Researcher: The site on this target, a DUF4296 domain-containing protein from Chitinophagaceae, mixes aromatic and aliphatic side chains with many arginines. How does a small helical binder cover the oily surface while accommodating the charges?

The target sequence is: MKRILYIMMMTLGLAFSATAQDGGPGGRMRQRMQEYLQTRLHLSDSEAERFTPVFINYFNELRQVNQQYRGDRLILQQKIVDLRLRYRDQFRPIMGEKRSNDIFVYEHDFVDQVKRIREERLQNRPNYDRPGKRF

The starting minibinder, 65 residues long, is: SPDEEFLYAFIRLVLVFIAIKEEGEKHGDEEEAEREITRELSRMLDQMPPALADRFINFAQDIGN

This is the structural model for those sequences.
Amino acid sequence: MKRILYIMMMTLGLAFSATAQDGGPGGRMRQRMQEYLQTRLHLSDSEAERFTPVFINYFNELRQVNQQYRGDRLILQQKIVDLRLRYRDQFRPIMGEKRSNDIFVYEHDFVDQVKRIREERLQNRPNYDRPGKRF
Amino acid sequence: SPDEEFLYAFIRLVLVFIAIKEEGEKHGDEEEAEREITRELSRMLDQMPPALADRFINFAQDIGN
């Protein structure tokens, strides 16, 4: 288990450094993302080259779908499911049946963890207010 | 651009989560991995500018429902 802690600490340090710089061009961040994916998911060079653009496109489409349909929760949910099924089909030839399904299981668990953290922070902070601009 | 910065930050956090979950499954210590993920993810959200953290949380909630 100490190995998991060291991996998290090193990985989080790199992620925050990149985020703190914020102004970086998308090209440099994409290249660093490919190196990161290859290391974290133990991908061959060929797998990382094939997977990285598809993975980034998936999250970019998630962002676009969310922006376009955020006013209609049911349609948004339908579009997201359709998107996930389409991208699972694209992940499958790159990483196999199990890992292509596991990506979405982990995504679901990640989202649940973020929700739990928000709930805990609201309970533990009187007058919780993170609007940035007091909107 | 703020949209690209947000996207890459979100992707990196998801990848950290995935890597730790896979490592925990491989070694059979998923409960400890999840507790450590919760602590580190909370720490990362606290270190973000408030507007970015709020956008991160709202986006995660929208795509999870």

Modeller: We can compare each variant with the best design so far, initially the starting sequence. All the structures and effects on binding here are computed predictions, not laboratory measurements.

Researcher: What happens on changing binder Asp3 to His, early in the first helix?

Modeller: The mutation is predicted to be harmless. Asp3 forms a salt bridge with target Arg63, whereas histidine simply rests against it. That charge pair seems dispensable, but with no gain, Asp3 stays.

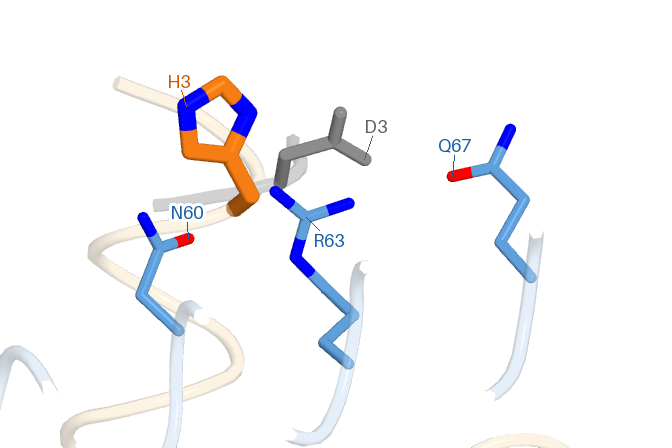
Binder Asp3 to His, with the old side chain gray, the new one orange, and target Asn60, Arg63 and Gln67 blue. In every panel, a dashed line is a polar contact in that particular model; the text goes by what most predictions agree on, which may be fewer bonds.

Researcher: And binder Gln61 to Trp, in the third helix?

Modeller: Predicted binding is about the same. Glutamine touches target Lys115 and hydrogen-bonds to target Arg118, while tryptophan lies against both without that bond. The trade appears even, and Gln61 remains.

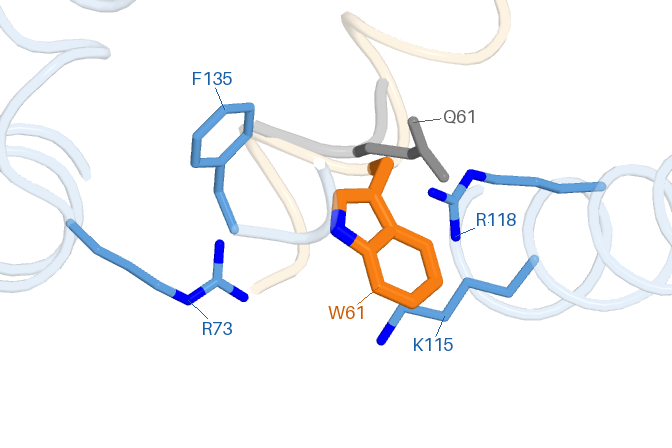
Binder Gln61 to Trp, with target Lys115 and Arg118.

Researcher: What about binder Glu5 to Gly, in the first helix?

Modeller: The modelled interface neither improves nor deteriorates, so Glu5 stays. Glutamate sits near the similarly charged target Asp22, and glycine makes no lasting target contact. Any relief from repulsion may be offset by glycine's poor support for a helix.

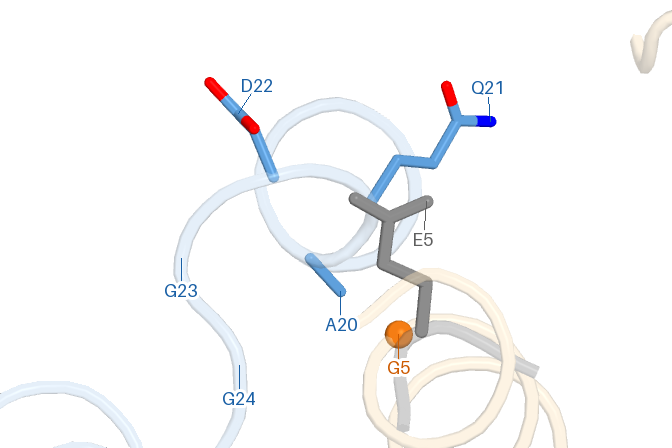
Binder Glu5 to Gly, with the target stretch from Ala20 to Gly24.

Researcher: How does binder Asp62 to Leu fare, late in the third helix?

Modeller: It is predicted to weaken binding and is dropped. Leucine keeps the contact with target Asn66 and reaches target Leu76, but binder Phe59 loses target Asn66, and binder Tyr8 loses target Met33. The added hydrophobic contact apparently fails to repay the disturbance.

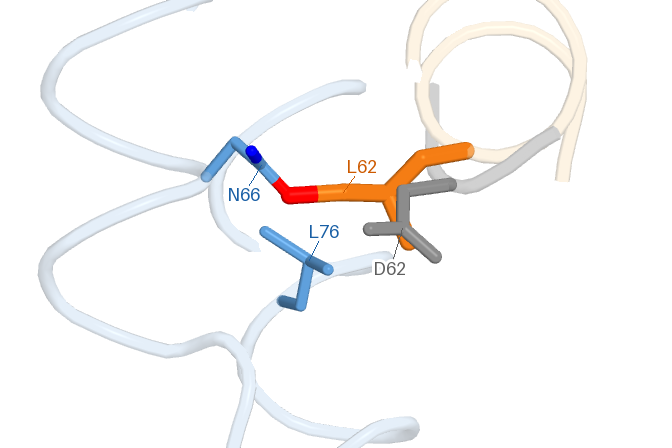
Binder Asp62 to Leu, with target Asn66 and Leu76.

Researcher: Suppose we change binder Phe17 to Leu, in the first helix.

Modeller: Predicted binding is much weaker, so Phe17 stays. The ring spans target Asp109, Phe110 and Gln113, of which leucine reaches only Phe110. Contacts also rearrange elsewhere. Hydrophobicity alone seems insufficient here, probably because leucine lacks the ring's reach and broad face.

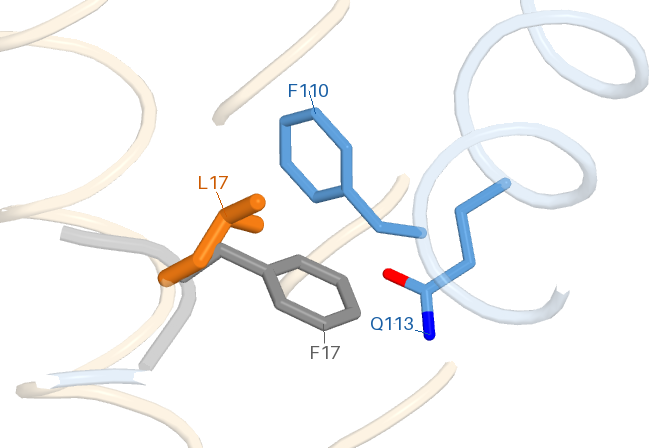
Binder Phe17 to Leu, with the old binder overlaid on the new pose beside target Phe110 and Gln113.

Researcher: What does binder Ile57 to Leu do in the third helix?

Modeller: It is predicted to strengthen binding greatly, and this variant becomes the best design so far. Isoleucine touches target Val114 and Arg118, while leucine keeps only Arg118. The binder shifts, bringing its Phe6 against target Phe59 and Arg63 and letting its Asn58 hydrogen-bond to target Arg118, although its Leu7 and Tyr8 lose some contacts. Leucine branches farther from the backbone and generally suits helices better, so the benefit may come from how the whole binder settles.

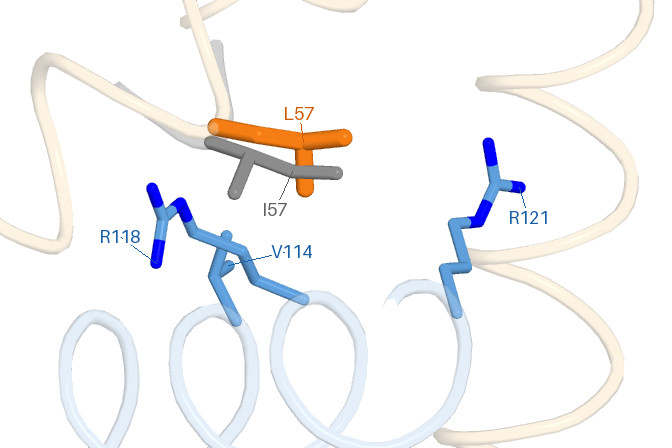
Binder Ile57 to Leu, with target Val114, Arg118 and Arg121.

Researcher: With Leu57 in place, what about binder Leu13 to Tyr, in the first helix?

Modeller: The modelled interface deteriorates, and Leu13 is retained. Either side chain meets target Phe110, so tyrosine's bulk and hydroxyl find no new partner. Binder Leu7, Tyr8 and Ile11 gain contacts, but binder Phe6 leaves target Phe59 and Arg63. The larger residue may nudge the helix into a poorer fit.

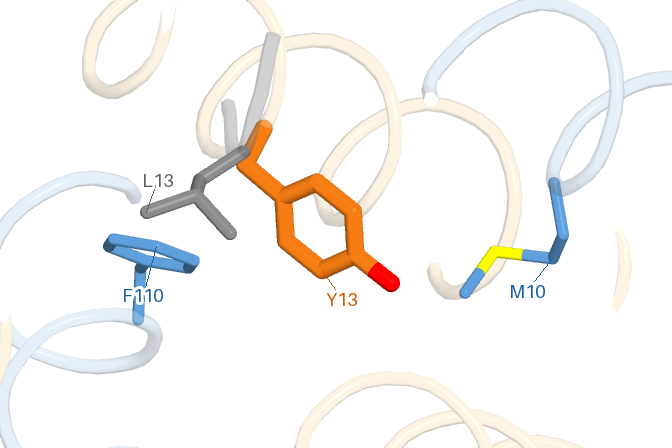
Binder Leu13 to Tyr, with target Met10 and Phe110.

Researcher: And binder Ile63 to Glu, at the end of the third helix?

Modeller: That is predicted to be very harmful, so Ile63 stays. Isoleucine nestles among target Leu62, Ile80 and Val111, with a backbone hydrogen bond to target Arg84. The variant cannot be placed reliably on the target, leaving its contacts unknown. A plausible cause is the cost of stripping water from a carboxylate in a hydrophobic patch.

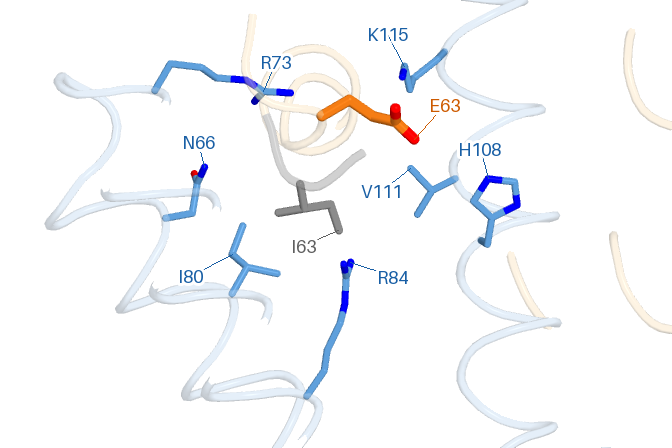
Binder Ile63 to Glu, with the variant overlaid on the earlier design's pose near target Ile80, Arg84 and Val111.

Researcher: How does binder Phe17 to Leu behave now that the design carries Leu57?

Modeller: Again, predicted binding is far weaker, and the mutation is dropped. Leucine holds target Phe110 but gives up target Asp109 and Gln113. New contacts from binder Ile11, Leu15 and Ile18 do not rescue it. The same loss in both backgrounds suggests that the ring's coverage matters.

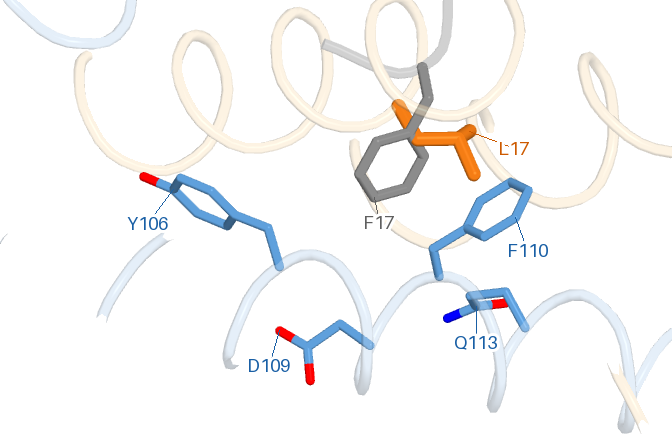
Binder Phe17 to Leu, with target Tyr106, Asp109, Phe110 and Gln113.

Researcher: What follows from binder Val14 to Phe, midway along the first helix?

Modeller: The modelled interface improves, and Phe14 joins Leu57 in the best design so far. Valine reaches only target Phe110. Phenylalanine also meets target Phe55, Phe59, Tyr106 and Glu107, and probably fills an aromatic hollow that valine leaves partly empty. Nearby, binder Leu7, Ile11 and Leu15 gain contacts, though some others disappear, including the hydrogen bond from binder Asp62 to target Asn66.

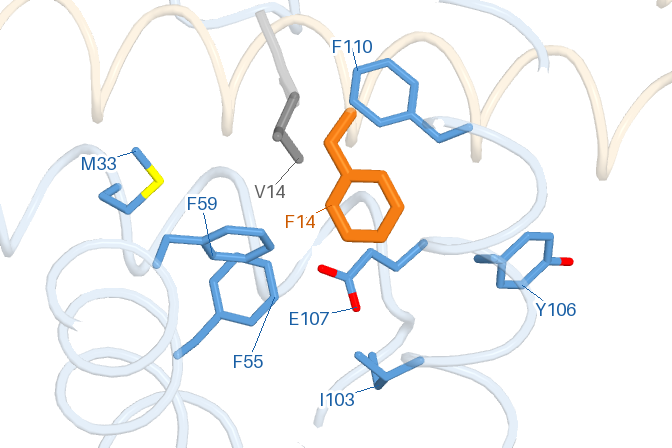
Binder Val14 to Phe, with target Phe55, Phe59, Tyr106, Glu107 and Phe110.

Researcher: One helical turn earlier, what about binder Ile11 to Arg?

Modeller: It is predicted to weaken binding sharply, so Ile11 remains. Isoleucine fits against target Met33, Phe55, Ile56 and Phe59. Arginine keeps only Phe55 from that group and hydrogen-bonds to target Thr52, while the binder shifts position. A polar bond seems a poor exchange for that hydrophobic packing.

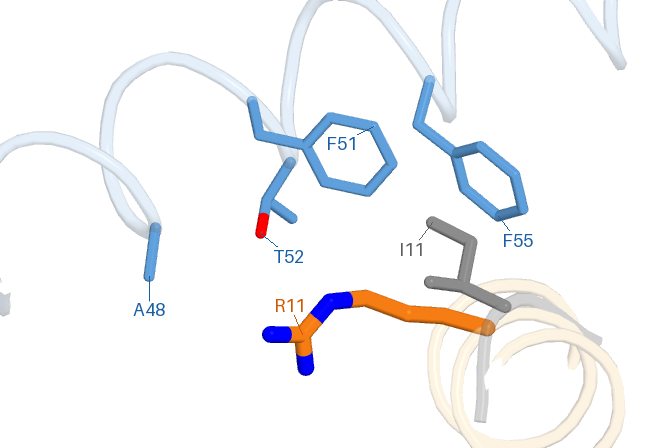
Binder Ile11 to Arg, with the old binder overlaid on the new pose near target Thr52 and Phe55.

Researcher: What if we reverse a charge in the first helix, with binder Lys21 to Glu?

Modeller: Predicted binding is essentially unchanged, and Lys21 stays. Both side chains lean on target Tyr106. Glutamate also brings its negative charge near target Asp109, with no evident penalty, perhaps because water screens the repulsion.

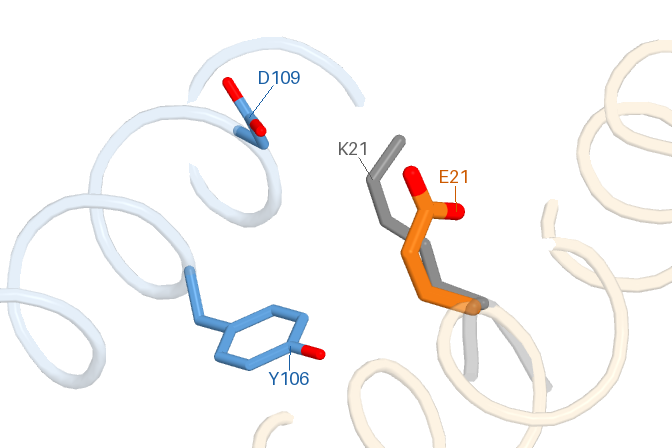
Binder Lys21 to Glu, with target Tyr106 and Asp109.

Researcher: And binder Phe17 to Trp?

Modeller: This mutation is predicted to be harmless, though it is not carried forward. Tryptophan preserves the ring's contacts with target Tyr106, Asp109 and Phe110 and adds a hydrogen bond to target Gln113, while binder Lys21 loses target Tyr106. Taken with the leucine variants, this suggests that a broad aromatic face matters more than which ring supplies it.

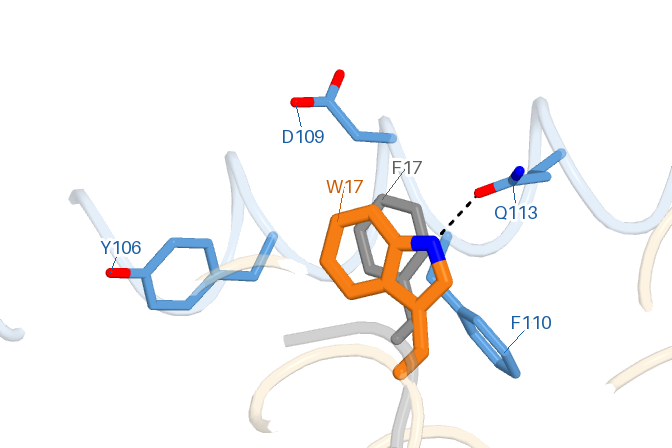
Binder Phe17 to Trp, with target Tyr106, Asp109, Phe110 and Gln113.

Researcher: How about binder Phe56 to Ile, in the third helix?

Modeller: It is predicted to be helpful, so Ile56 enters the best design so far. Phenylalanine lies against target Phe110 and Val114, whereas isoleucine only grazes Val114. Elsewhere, binder Glu25 gains a hydrogen bond to target Tyr106, and binder Asp62 loses a backbone hydrogen bond with target Gln77. The local contacts do not explain the gain, although removing the ring might ease crowding.

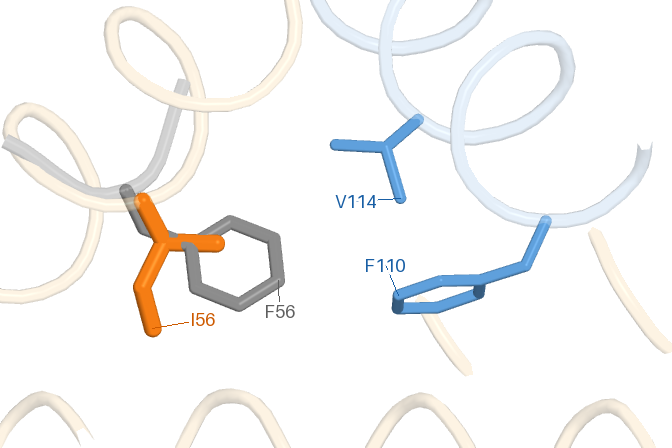
Binder Phe56 to Ile, with target Phe110 and Val114.

Researcher: At that same position, what does binder Ile56 to Glu do?

Modeller: Predicted binding holds about level, and Ile56 is kept. Glutamate has no persistent target contact, and the bond between binder Asp62 and target Gln77 returns. Since such different residues fare alike, the earlier gain probably owes more to losing phenylalanine than to adding isoleucine.

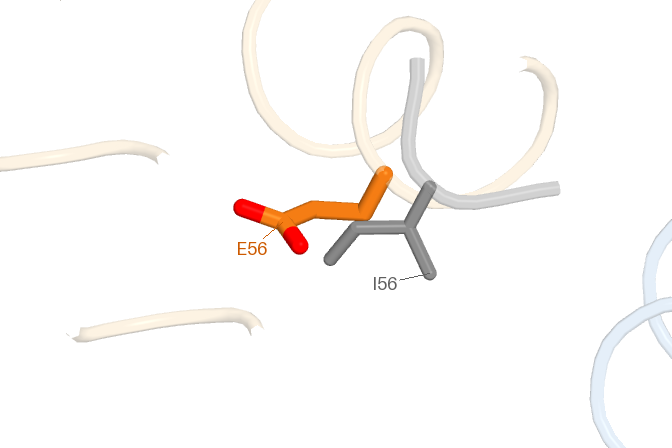
Binder Ile56 to Glu, with no target residue near enough to be shown.

Researcher: What about binder Glu22 to Lys, in the first helix?

Modeller: The change is predicted to be neutral, so Glu22 stays. Glutamate hydrogen-bonds to His42 in a target loop, while lysine rests against target Tyr106 instead. Either interaction seems to serve about equally well.

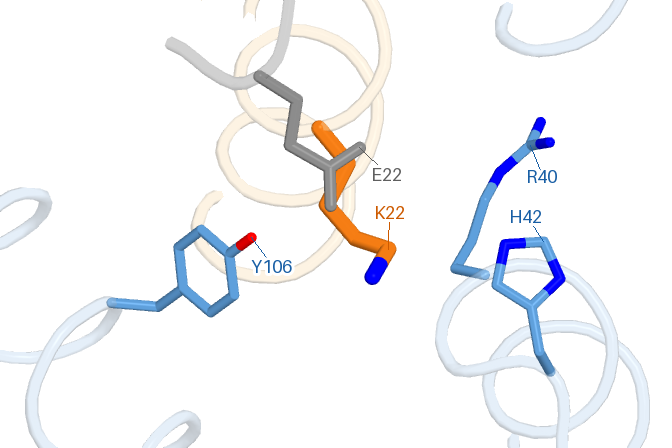
Binder Glu22 to Lys, with target Arg40, His42 and Tyr106.

Researcher: Which design comes out best overall?

Modeller: The one combining Ile57 to Leu, Val14 to Phe and Phe56 to Ile. Its predicted binding is much stronger than the starting design's, and its interface is modelled with confidence.

Its sequence is: SPDEEFLYAFIRLFLVFIAIKEEGEKHGDEEEAEREITRELSRMLDQMPPALADRILNFAQDIGN

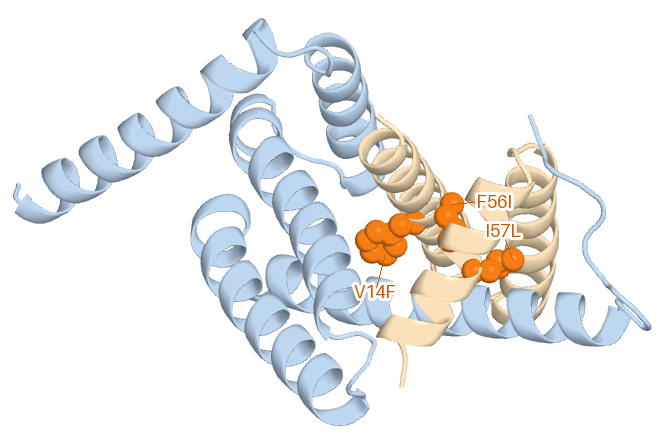
The whole final complex, with the target pale blue, the binder pale orange, and side chains that differ from the start as orange spheres.

Researcher: So what does this target want from a binder?

Modeller: The predictions favor a hydrophobic face on the binder's first helix, with each side chain sized to its place. That means an aliphatic residue such as Ile11 against target Met33, Phe55, Ile56 and Phe59, a ring at binder position 14 among the target's aromatics, and phenylalanine or tryptophan at binder position 17 across target Asp109 and Phe110.

On the binder's third helix, they favor Ile63 against target Leu62, Ile80 and Val111, leucine over isoleucine at 57, and something smaller than phenylalanine at 56. Binder positions 3, 5, 21, 22 and 61 each tolerate a quite different residue, so individual polar contacts there appear secondary.

The predictions argue against charges at binder positions 11 and 63, shrinking 17 to leucine, enlarging 13 to tyrosine, or replacing Asp62 with leucine. They favor hydrophobic bulk where the target appears to have room for it and the rest of the binder can stay well seated.